The target was an anti-sigma regulatory factor (Ser/Thr protein kinase) from Nonomuraea: MSDLLELSLPTGTDLAAVRSALRDHALTSGMTARRVELLVLAVNEAVTNVLDHGGEGGRLVARAGDRGMVVEILDEGGTLLPEHLRRLPAPNPTRGMGLFIIRSVCDRVDLDHPGGHSRLRLYMDYAGPIAH

The starting design was a 69-residue minibinder: MTYLEFANRLRQTVMLASLAGTPEGAEAIEFLLDLLIKFAGIPDEEEIDVAQEDLERVRSYFDKFAALQ

The site on the target was helical apart from L88, which lay in a loop. It combined nonpolar residues (L38, V40, L41, L88, M97, F100, I101, V105) with charged and polar ones (R19, R23, R34, E37, N44, E45, S104).

All structures and outcomes were computed, with predictions rather than assays deciding each verdict. Each binder mutant was made from and compared with the reference, meaning the best design so far, initially the starting design.

## Mutant 1: position 36

The mutation was L to Q at position 36, in helix 2. The starting design could not be placed reliably on the target, so the leucine's contacts were unknown. The resulting binder was predicted to grip the target less firmly than the reference. Its placement was also uncertain, though the loss of leucine's nonpolar bulk may have mattered.

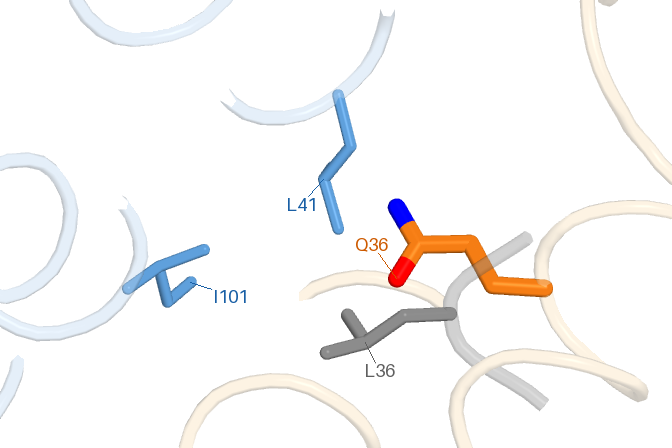
L to Q at binder position 36, with the old side chain gray, the new one orange, and target residues L41 and I101 blue. Dashes in these pictures mark polar contacts in a single prediction; the discussion ignores those that don't recur across predictions.

## Mutant 2: position 18

S to N at position 18 changed a helix 1 serine with no established partners. Predicted binding held about level, and the reference stayed. No dependable pose emerged to show what the larger polar side chain did.

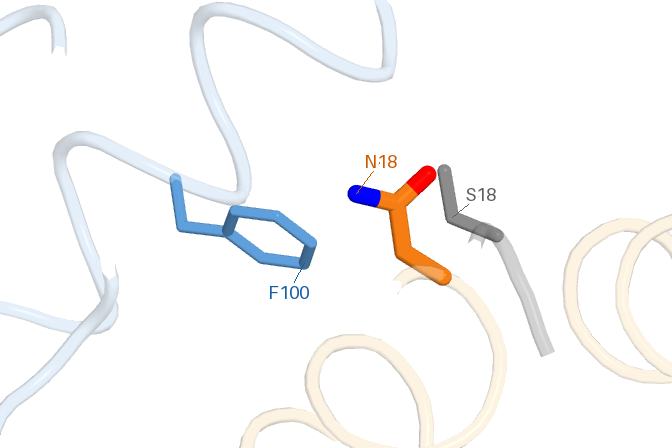
S to N at binder position 18, with target F100.

## Mutant 3: position 8

N to S at position 8 shortened a polar helix 1 residue whose contacts were unknown. With this mutation, the reference was roughly matched as a predicted binder, and N8 was kept. The serine's surroundings were no clearer.

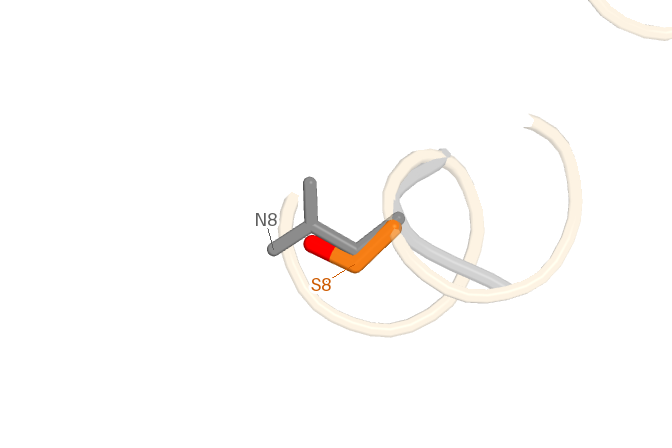
N to S at binder position 8, with the old binder laid onto the new pose and no target residue near enough to draw.

## Mutant 4: position 14

V to L at position 14 enlarged a nonpolar helix 1 residue, again without known partners. The mutant was expected to hold the target about as firmly as the reference and was not adopted. Its pose was too uncertain to explain why.

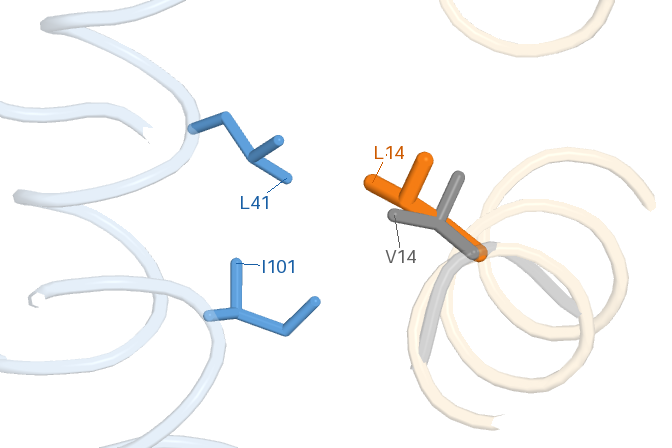
V to L at binder position 14, with target L41 and I101 and the old binder overlaid on the new pose.

## Mutant 5: position 52

Q to E at position 52 put a negative charge in helix 3, where the glutamine had no assignable contacts. Computed binding was essentially unchanged, and Q52 stayed. E52 made no consistent contact with the target, which probably explained why the charge mattered little.

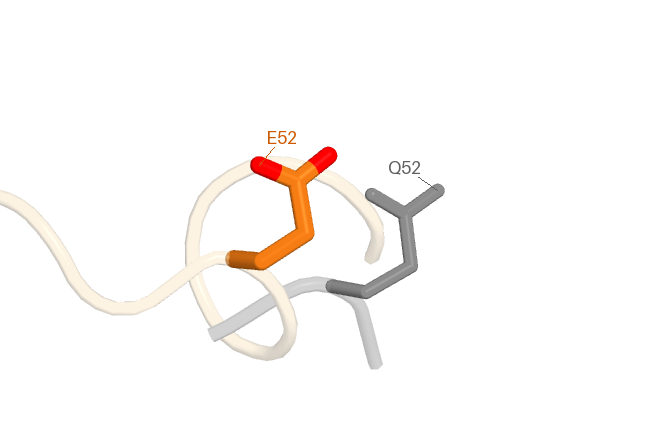
Q to E at binder position 52, with no target residue near enough to draw.

## Mutant 6: position 36

L to V at position 36 replaced the helix 2 leucine, its partners still unknown, with a smaller nonpolar residue. The reference remained the better predicted binder. The valine could not be placed reliably, but together with the glutamine result it suggested a need for leucine's size and shape as well as its nonpolar character.

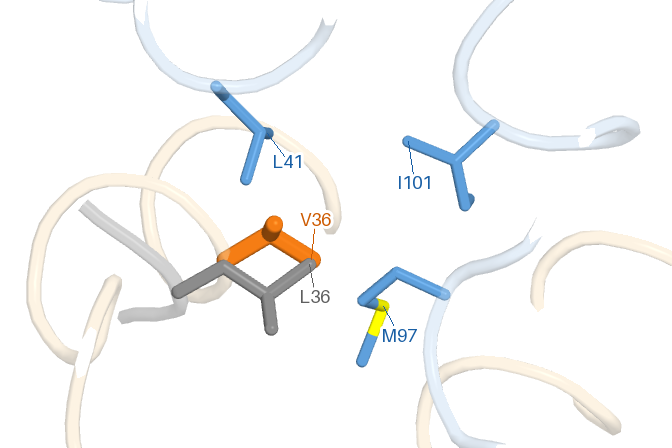
L to V at binder position 36, with target L41, M97 and I101.

## Mutant 7: position 36

L to R at position 36 exchanged the same leucine for a long, positively charged side chain. This yielded a looser modelled grip than the reference's. No trustworthy contacts emerged, but length alone apparently could not substitute for leucine.

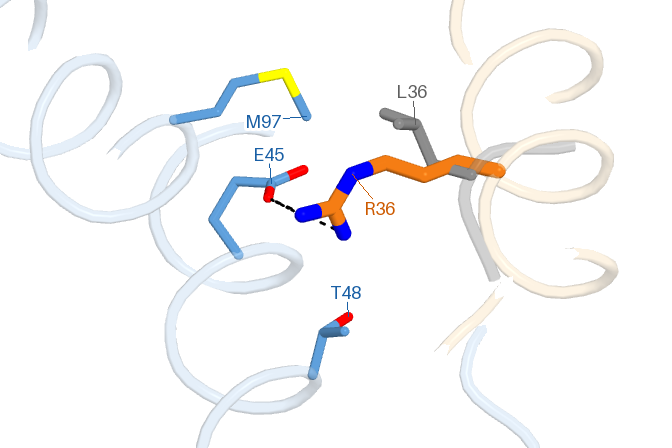
L to R at binder position 36, with target E45, T48 and M97 and the old binder overlaid on the new pose.

## Mutant 8: position 15

M to I at position 15 introduced a branched side chain in helix 1, where the methionine's contacts were unresolved. Predicted binding held, and M15 was retained. I15 rested against target M97 and F100, a sensible nonpolar pairing that brought no clear gain, perhaps because methionine could serve equally well.

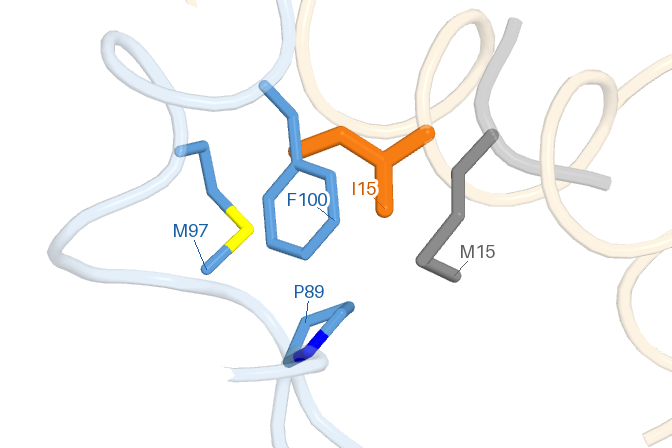
M to I at binder position 15, with target P89, M97 and F100.

## Mutant 9: position 11

R to L at position 11 removed a positive charge with no established partner from helix 1. The reference outperformed this mutant in predicted binding. Losing a polar interaction was one possible cause, but neither pose was reliable enough to show it.

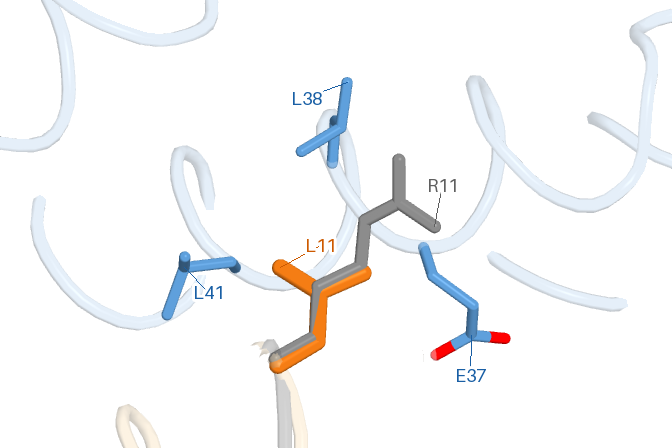
R to L at binder position 11, with target E37, L38 and L41 and the old binder overlaid on the new pose.

## Mutant 10: position 12

Q to M at position 12 replaced a helix 1 glutamine of unknown contacts with a similarly sized nonpolar residue. The computed grip was about as firm as before, so the reference stood. The complex remained too uncertain to offer a reason.

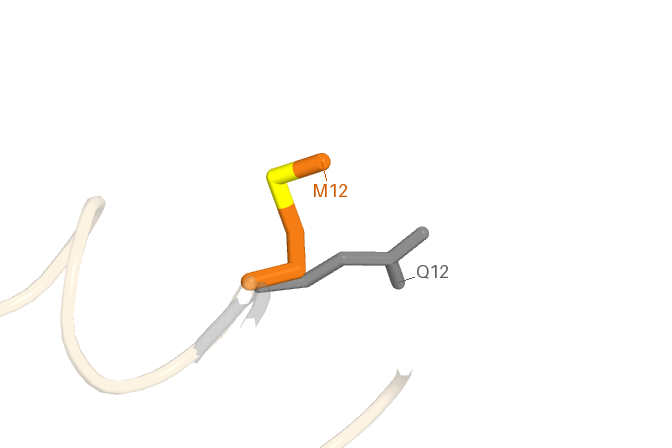
Q to M at binder position 12, with the old binder overlaid on the new pose and no target residue near enough to draw.

## Mutant 11: position 36

L to E at position 36 put an acid in place of the helix 2 leucine, whose contacts remained undefined. Predicted binding worsened, and L36 stayed. There was again no dependable pose, but the four substitutions together implied a need for a large nonpolar side chain, whether for the interface or for the binder's own fold.

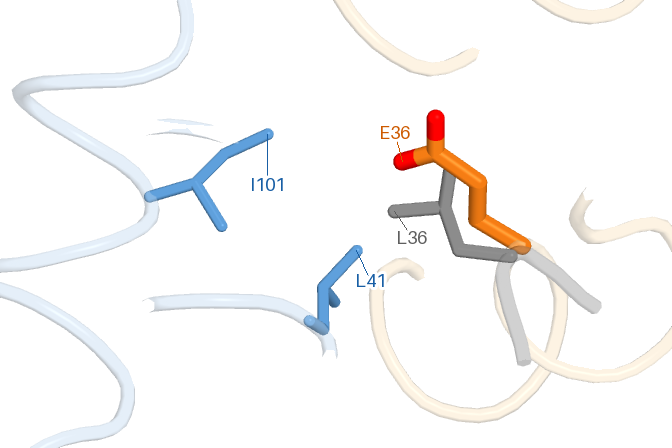
L to E at binder position 36, with target L41 and I101.

## Mutant 12: position 37

I to R at position 37 placed a positive charge in helix 2, where the isoleucine had no known partners. The reference came out as the better modelled binder. Arginine may have disrupted nonpolar packing, although no reliable contacts were available to confirm that.

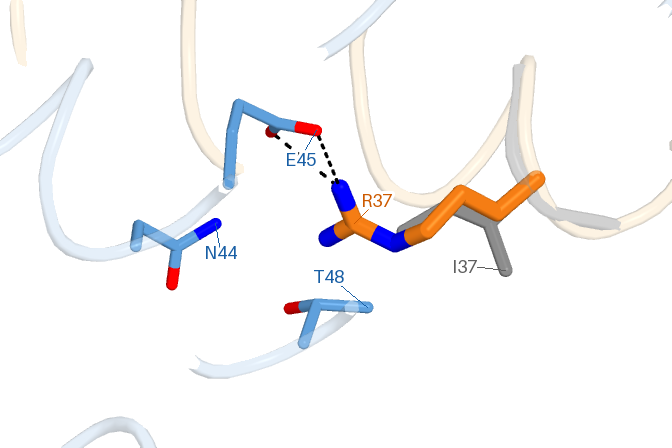
I to R at binder position 37, with target N44, E45 and T48 and the old binder overlaid on the new pose.

## Mutant 13: position 40

A to I at position 40 enlarged an alanine of undetermined contacts at the end of helix 2. The resulting binder was predicted to grip the target far more firmly and became the reference. I40 nestled against target R19, V40, L41 and N44. Its branched side chain probably filled space that alanine's methyl group could not reach, helping to settle the binder in a defined position.

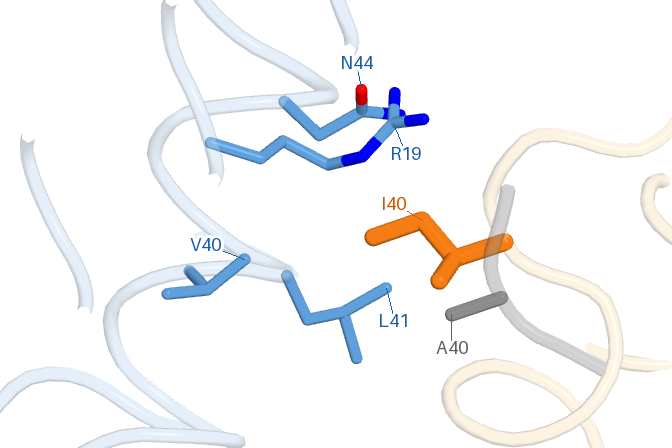
A to I at binder position 40, with target R19, V40, L41 and N44.

## Mutant 14: position 41

G to D at position 41 changed the loop residue just after binder I40. The glycine had only grazed target R19. Predicted binding improved, and this mutant, carrying I40 and D41, became the reference. D41 formed salt bridges with target R19 and R23, so the gain likely came from placing a negative charge beside two positive ones.

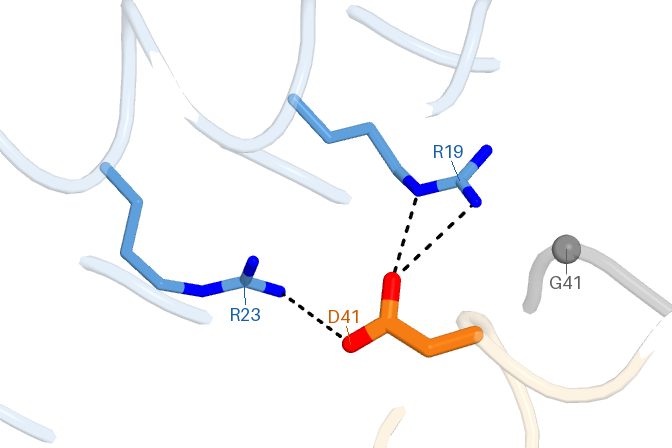
G to D at binder position 41, with target R19 and R23.

## Mutant 15: position 41

D to N at position 41 replaced the aspartate that paired with target R19 and R23 with a neutral amide of similar shape. The reference was the stronger predicted binder and kept D41. N41 hydrogen-bonded to R19, but both salt bridges disappeared, and elsewhere binder L33 lost contact with target L38. Since glycine and asparagine each fell short of aspartate, charge was the likely advantage.

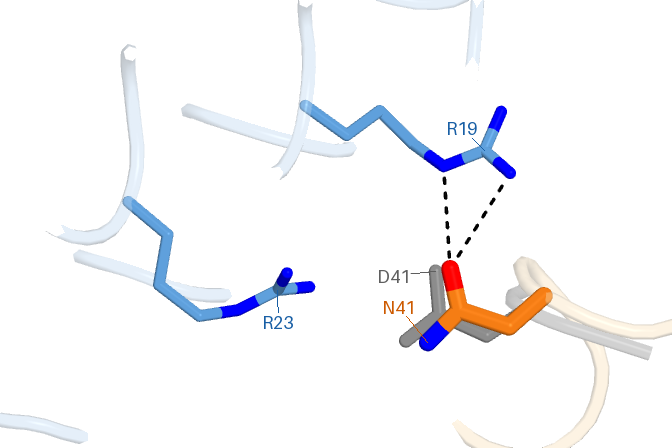
D to N at binder position 41, with target R19 and R23.

## Mutant 16: position 33

L to I at position 33 moved the branch point of a helix 2 side chain that lay against target L38, I101 and V105. With this mutation, the reference was outperformed as a predicted binder and was replaced. I33 still touched I101 and V105 but met target L41 in place of L38, while binder L36 gained contact with target I101. The two side chains were alike in size and nonpolar character, so a better fit in shape was the likely reason.

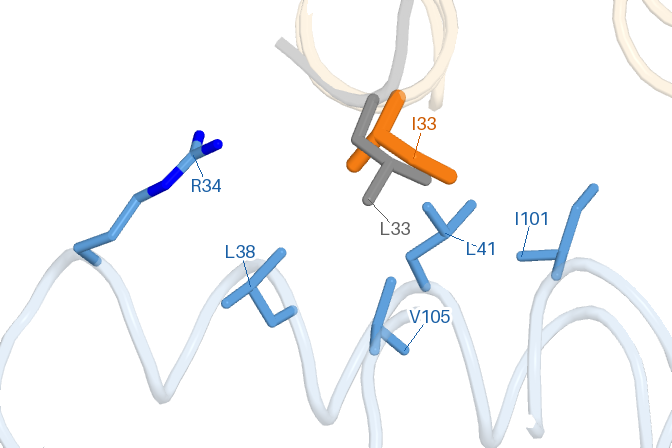
L to I at binder position 33, with target R34, L38, L41, I101 and V105.

## The best design and the target's preferences

Mutant 16 was the best design overall: MTYLEFANRLRQTVMLASLAGTPEGAEAIEFLIDLLIKFIDIPDEEEIDVAQEDLERVRSYFDKFAALQ

It carried L to I at position 33, A to I at position 40 and G to D at position 41. Its predicted binding was far better than the starting design's, and its interface was modelled with confidence.

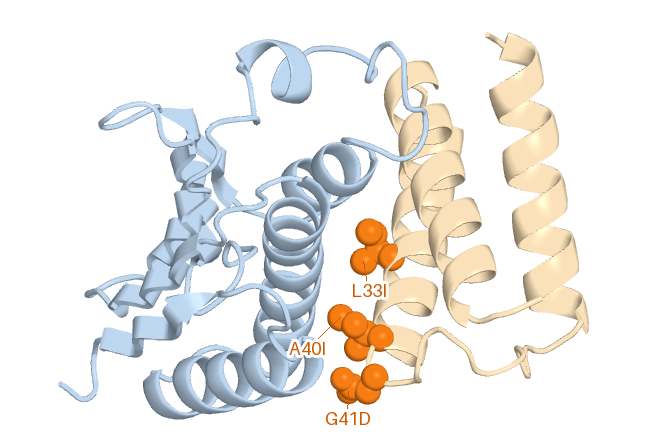
The whole final complex, with the target pale blue, the binder pale orange, and side chains that differ from the start as orange spheres.

The predictions favored a nonpolar face on binder helix 2, where I33, L36, I37 and I40 all converged on target L41. I33 and L36 also reached target I101, and I37 lay against target E37 and L38. Isoleucine at position 40 gave the largest gain, and isoleucine was preferred to leucine at position 33. The places of L36 and I37 in this face offered a plausible reason why their replacements fared poorly.

Complementary charges bordered that face. Binder D41 paired with target R19 and R23, binder R11 with target E45, and binder D34 with target R34, although position 34 was never varied. R11 also lay against target M97 and I101. Elsewhere on helix 1, binder Q12 touched target M97, while V14, M15, S18 and L19 gathered around target F100. The substitutions at positions 12, 14, 15 and 18 made little difference, but they were tried only in the poorly placed starting design.

For this target, the predictions favored bulky nonpolar side chains at binder positions 33, 36, 37 and 40, an aspartate at 41 and an arginine at 11. They argued against smaller, polar or charged replacements at 36, arginine at 37, alanine at 40, and uncharged residues such as leucine at 11 or glycine and asparagine at 41.